User: The target is a cyanobacterial S-adenosylmethionine decarboxylase proenzyme. Which site does this 85-residue minibinder cover?

Target sequence: MNNSLSSLHPNPGWAGGSSSQPVGKHCILELYDCNPDKLNDEAFIRTTIATAAREAGATVLHLISHHFQPQGVTGLVLLAESHLSIHTWPESGYAAVDVFTCGDHTMPDRACLALVEALAAGHYKLSSFLRDTALPAG

Starting binder: GLDWFYRELAWFQANAATVTAEEVREFIFLLVARYKQVHRAGERGDISPEETEDLLDRLAGLIKGAFEVEHEVFRRERRERAANN

Folding the sequences together gives this model.
């Protein structure tokens, strides 16, 4: 058995090439020159990502976070149809966000722009694309 | 159930210097998919509320461990990207 994730899902389009799979919207957001105190505040990050997920039209199931030593926060919002994750590096004023959503009424771009404002980013890079995604059977 | 995920997390932890952020993210996708599967099974009554809570708690721990790896890998990759500017 191959234990490498690449043999299961070898690239960002991990559902393979079949057009029969559900289609999701993927936003990758990089935030620069953010407020370091906000980036290192786990409670603030938790509230902020939950709010951003709801603005994207998603139903929040659970929120998981972790504060790293000496600093930095990772947060994950588990959604009915996908997830939103954020990783922060307060020492650099930098954050990286992934938003995956499935469903015609979700607006992951809104979640991304809400995060830009909430984290007071000086500038950001946002890439959005559609991907053929399906959850593994088990 | 979750033995495969524990072994995979240990592998990622041991190989954090060489794996890509994308590889760790794909592993996190599998963990998230299993989390949702367990959550739905609990809602349907296919597993007891106590077993559901235990499994979700263990999966959350696995996800947090994978986050630690992803954080380390992201930091390494960002340094490498800056060096190649």
């Amino acid at each position: 058995m191959n234990n490498s994730l690449s043999s299961l899902h070898p690239n960002p389009g991990w559902a393979g090439g079949s057009s029969s799979q559900p289609v999701g919207k993927h936003c990758i957001l990089e935030l620069y020159d953010c407020n370091p105190d906000k980036l290192n505040d786990e409670a603030f990050i938790r509230t902020t990502i939950a709010t951003a997920a709801r603005e994207a039209g998603a139903t929040v199931l659970h929120l998981i976070s972790h504060h790293f030593q000496p600093q930095g926060v990772t947060g994950l919002v588990l959604l009915a149809e996908s997830h939103l994750s954020i990783h922060t590096w307060p020492e650099s004023g930098y954050a990286a966000v992934d938003v995956f959503t499935c469903g015609d009424h979700t607006m992951p771009d809104r979640a991304c722009l809400a995060l830009v404002e909430a984290l007071a980013a000086g500038h950001y890079k946002l890439s959005s694309f559609l991907r053929d995604t399906a959850l593994p059977a088990g | 159930g979750l033995d495969w995920f524990y072994r995979e997390l240990a592998w990622f932890q041991a190989n954090a210097a060489t794996v890509t952020a994308e590889e760790v993210r794909e592993f996190i996708f599998l963990l998230v998919a299993r989390y949702k599967q367990v959550h739905r099974a609990g809602e349907r009554g296919d597993i007891s509320p106590e077993e559901t809570e235990d499994l979700l708690d263990r999966l959350a721990g696995l996800i947090k461990g994978a986050f630690e790896v992803e954080h380390e890998v992201f930091r390494r990759e960002r340094r490498e990207r800056a060096a190649n500017n």

Expert: Its second and third helices lie across the target's β-strands, a surface rich in hydrophobic side chains and histidines. All structures and binding outcomes here come from a prediction model, not from measurement.

User: What does L56→H do in binder helix 3?

Expert: L56 has no lasting contact with the target. In silico, the variant ties with the parent, meaning the best design so far. Histidine finds no steady partner either, and the parent stays.

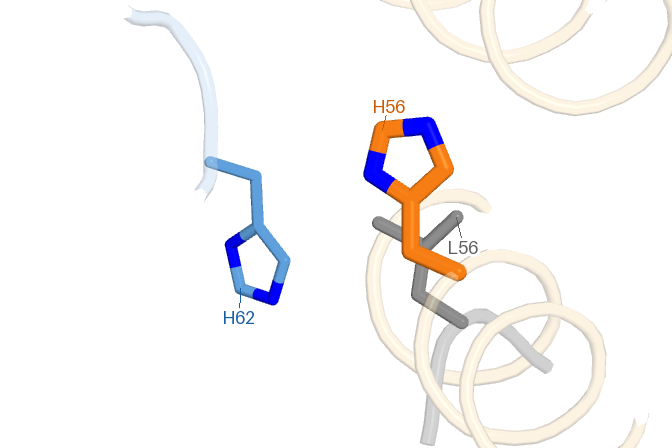
L56→H near target H62, with the old side chain gray, the new one orange and target residues blue. In every panel, a dashed line is a polar contact in that particular model; the text follows the consensus of the predictions, so the two can differ.

User: And L56→M?

Expert: Replacing the same unengaged leucine leaves predicted binding about the same. Methionine also makes no lasting contact, suggesting that this position contributes little, so leucine remains.

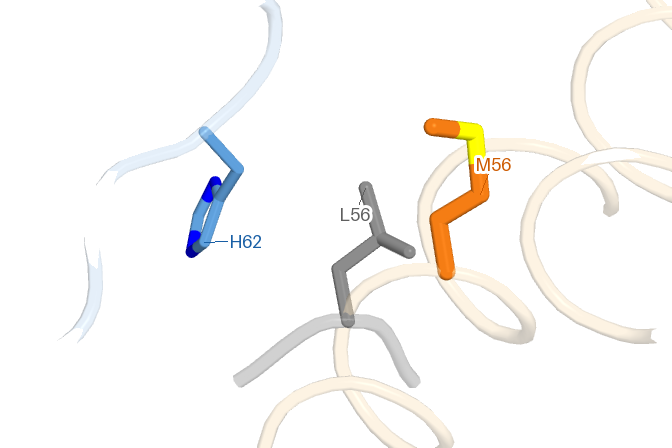
L56→M near target H62.

User: What about V32→S in helix 2?

Expert: V32 rests against target L78. The variant roughly matches the parent in silico and is not kept. Serine only grazes target L78 and H83, the binder shifts, and its K36 loses a hydrogen bond to the target S82 backbone. The contacts don't explain why these losses are tolerated.

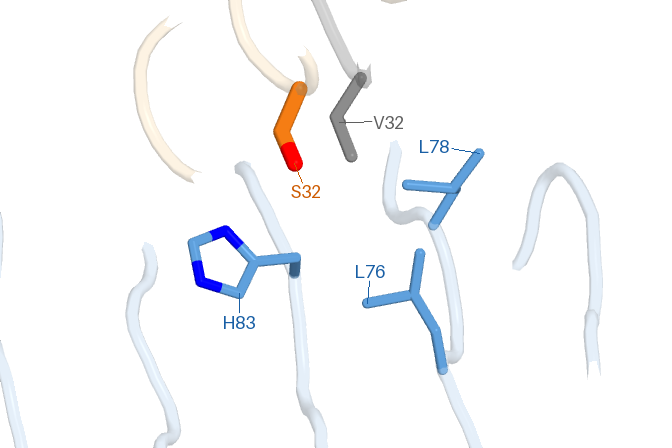
V32→S beside target L76, L78 and H83.

User: How does Y35→H fare?

Expert: Y35, in helix 2, lies against target H62 and L78. Predicted binding is weaker, so tyrosine stays. The model cannot place this variant reliably, which leaves lost packing from the smaller ring as only a possible cause.

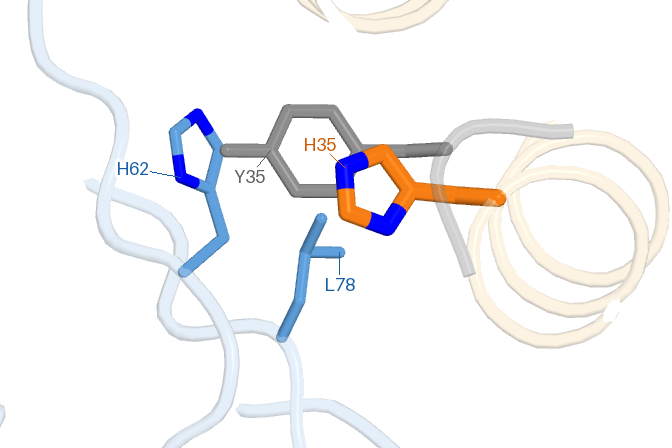
Y35→H beside target H62 and L78.

User: What happens with R75→G in helix 3?

Expert: R75 touches target W89 and forms a salt bridge with target E91. The variant outperforms the parent in silico and replaces it. Glycine hardly reaches W89, but binder H71 gains packing against target H87 and a hydrogen bond to the target T88 backbone, while binder E68 settles against target H66. Removing the long side chain may let the helix seat better.

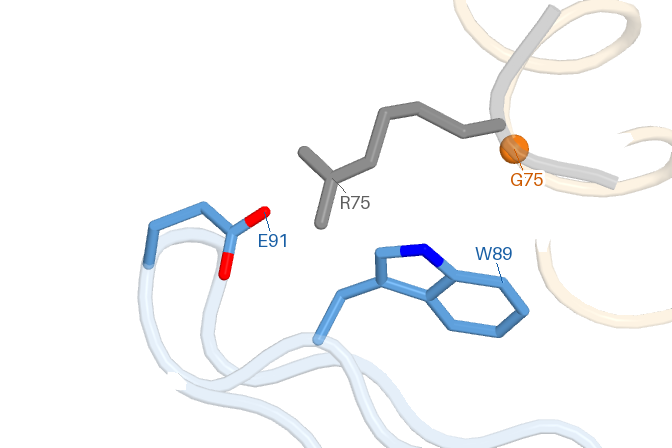
R75→G beside target W89 and E91.

User: And A60→L in that helix?

Expert: A60 just brushes target H62 and I64. Predicted binding hardly changes, and alanine stays. Leucine packs against both residues, and binder K36 picks up target E81, so added contact does not always bring a gain.

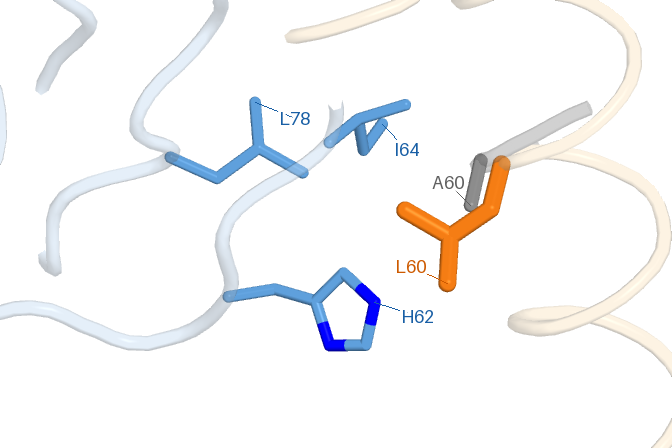
A60→L beside target H62, I64 and L78.

User: What does H71→K do?

Expert: H71, in helix 3, nestles among target F68, H87 and W89 while hydrogen-bonding to the T88 backbone. This variant underperforms in silico. Lysine retains only W89, and the binder shifts, trading contacts elsewhere. A flexible, charged chain probably suits this aromatic patch poorly.

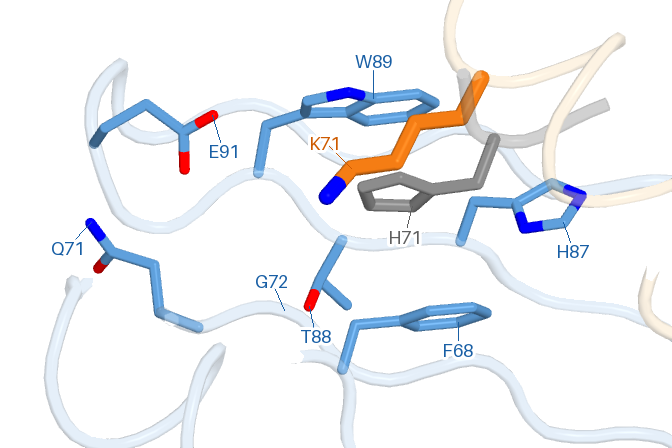
H71→K with target residues including F68, H87, T88 and W89.

User: And H71→Q?

Expert: With glutamine replacing that same hydrogen-bonded ring, predicted binding is weaker. It touches target F68 and hydrogen-bonds to target T74, which apparently cannot make up for losing histidine's other partners.

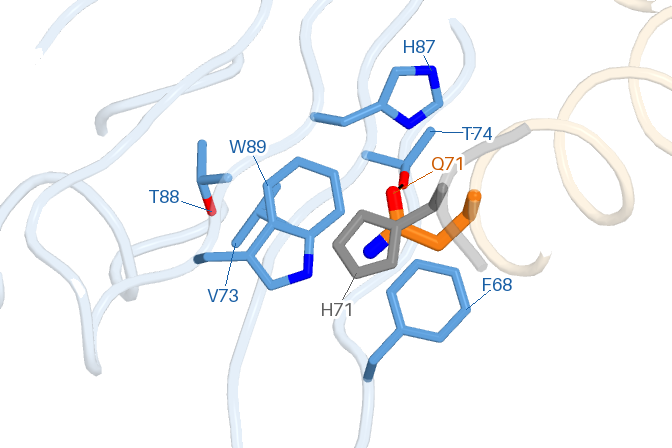
H71→Q with target residues including F68, T74, H87 and W89.

User: What about H71→F?

Expert: Exchanging the histidine ring for a phenyl ring also underperforms in silico, so H71 stays. Phenylalanine keeps the packing against target F68, H87 and W89 but lacks the bond to T88. Together, these mutations suggest that the site favors both a ring and that hydrogen bond.

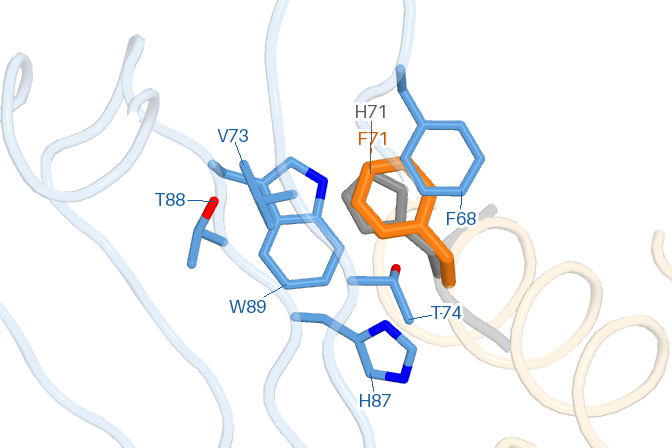
H71→F with target residues including F68, H87, T88 and W89.

User: How does K36→L in helix 2 fare?

Expert: K36 leans on target S82 and hydrogen-bonds to its backbone. Predicted binding is much stronger, and this becomes the parent. Leucine packs against target A80. Binder V32 gains target S82 and binder I63 gains target L78, though binder F29 loses target F100. A nonpolar side chain may be easier to bury against this loop than a charged one, letting its neighbors settle in.

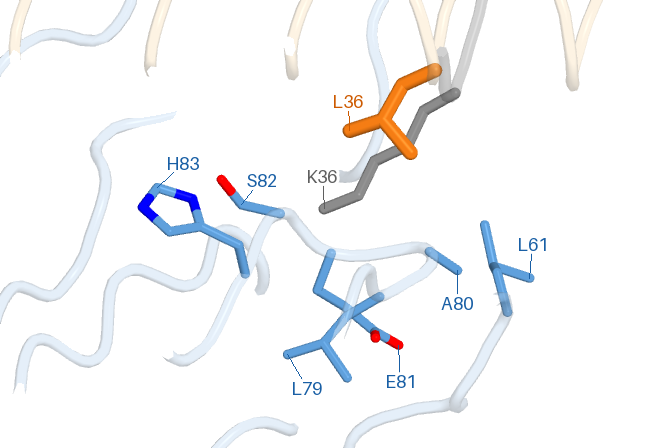
K36→L with target residues including A80, E81 and S82.

User: What about R78→S?

Expert: R78, late in helix 3, lies against target Y94. The variant underperforms by a wide margin in silico and is dropped. Serine has no steady partner, the binder shifts, and its F74 also loses Y94. Arginine's long side chain probably anchors this end of the helix on the aromatic ring.

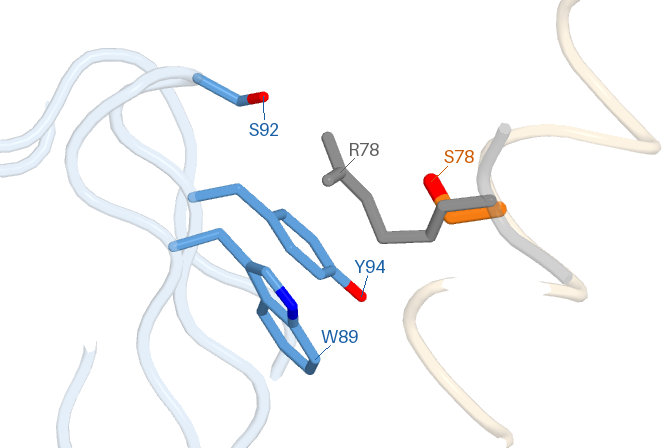
R78→S beside target W89, S92 and Y94.

User: And F74→I, one turn earlier?

Expert: F74 contacts target W89, Y94 and A96. Predicted binding is stronger, and the mutation is carried forward. Isoleucine keeps only W89, while binder F29 regains target F100. The smaller hydrophobic group may allow a better overall fit.

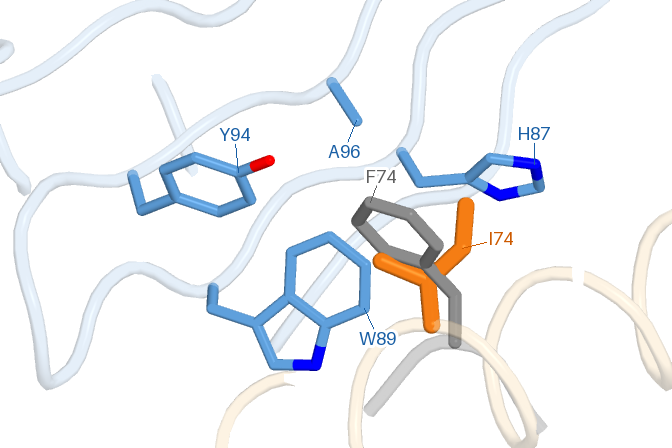
F74→I beside target H87, W89, Y94 and A96.

User: What does Y35→S do?

Expert: In this parent, Y35 rests on target L78. The variant underperforms in silico, so tyrosine remains. Serine still touches L78, but binder I63 loses it, and binder H71 switches its hydrogen bond from target T88 to H87. Since histidine also falls short here, tyrosine's bulk may help position the binder.

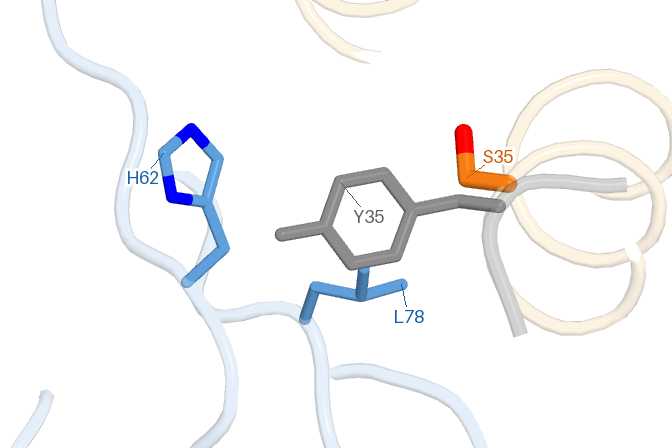
Y35→S beside target H62 and L78.

User: How about F29→L in helix 2?

Expert: F29 sits among target H26, H83, F100 and R131. Predicted binding is about level, and the parent stays. Leucine keeps F100, and both it and binder A33 reach target W14, perhaps offsetting the lost packing.

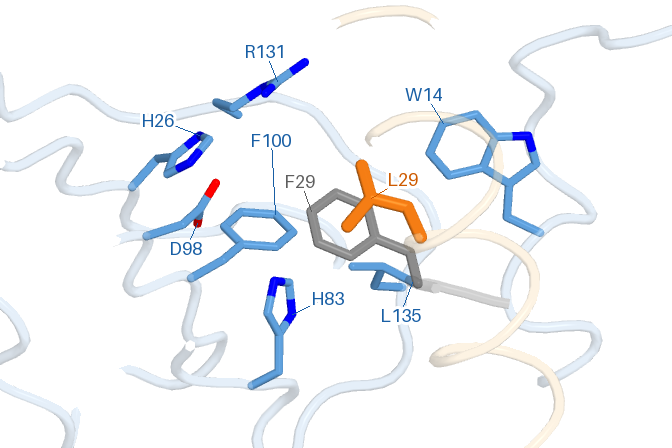
F29→L with target residues including W14, H26, H83, F100 and R131.

User: And E68→I in helix 3?

Expert: E68 lies against target H66 and F68. The variant outperforms in silico and becomes the parent. Isoleucine touches the same residues, so the likely benefit is chemical: a hydrocarbon covers these rings without the cost of stripping water from a carboxylate.

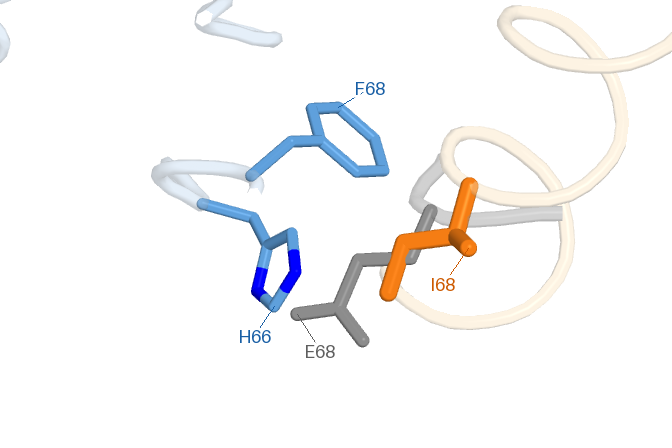
E68→I beside target H66 and F68.

User: What happens with R25→K in helix 2?

Expert: R25 forms a salt bridge with target D98 but sits near the like charge of target R131. The two designs are comparable in silico, so arginine stays. Lysine preserves the bridge, which probably explains the tolerance.

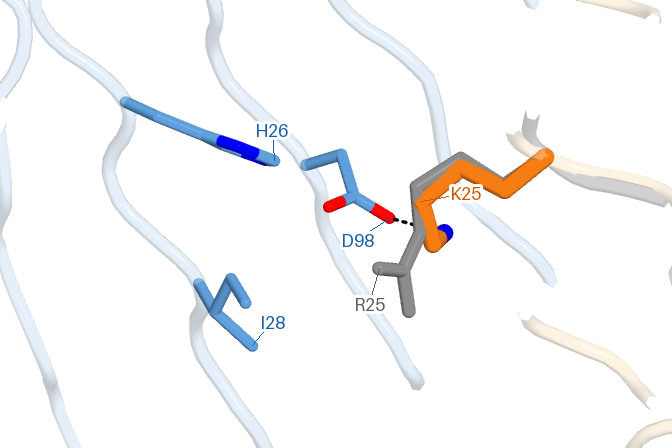
R25→K beside target H26, I28 and D98.

User: What about F67→L in helix 3?

Expert: F67 presses on target L76, S85 and H87. Predicted binding is stronger, making this the parent. Leucine contacts target T74, L76 and H87, while binder A60 gains target I64 and binder I74 gains target H87. Less bulk may let the helix lie closer to the strands.

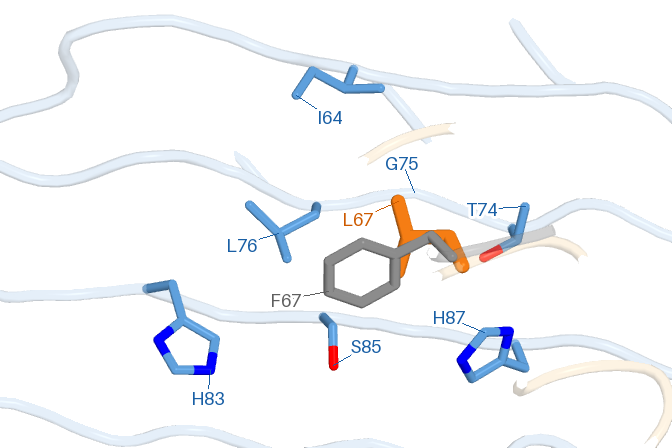
F67→L with target residues including T74, L76, S85 and H87.

User: And A33→L in helix 2?

Expert: A33 touches target L135. Predicted binding is essentially unchanged, and alanine is retained. The binder shifts and leucine finds no stable contact, so the extra bulk seems to offer nothing.

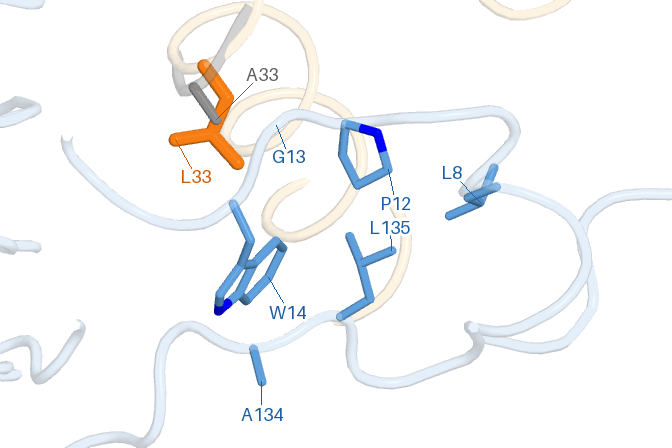
A33→L with target residues including W14, A134 and L135.

User: Which design is best overall?

Expert: The one carrying K36→L/F67→L/E68→I/F74→I/R75→G, which far outperforms the start in silico and has a confidently predicted interface.

Final binder: GLDWFYRELAWFQANAATVTAEEVREFIFLLVARYLQVHRAGERGDISPEETEDLLDRLAGLIKGALIVEHEVIGRERRERAANN

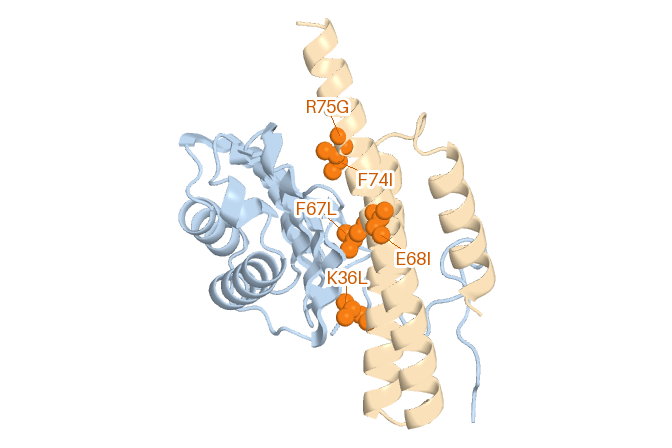
The whole final complex, with the target pale blue, the binder pale orange and side chains that differ from the start as orange spheres.

User: What does this target want from a binder?

Expert: The predictions favor medium-sized aliphatic side chains at several binder positions. Leucine at 36 gives the largest gain, first touching target A80 and, in the final complex, target L135. Along helix 3, L67 covers target T74, L76 and H87, I68 covers target H66 and F68, and I74 meets target H87 and W89. At 75, glycine is favored over arginine despite the lost salt bridge.

They also favor keeping binder Y35 against target L78, binder H71 with its ring packing and hydrogen bond to the target T88 backbone, and especially binder R78 against target Y94. The changes to avoid, by these predictions, are shrinking 35 or 78 and giving up either the ring or the backbone bond at 71. Binder positions 25, 29, 32, 33, 56 and 60 tolerate the mutations tried without a predicted gain, so fit and chemistry appear to matter more than simply adding contact.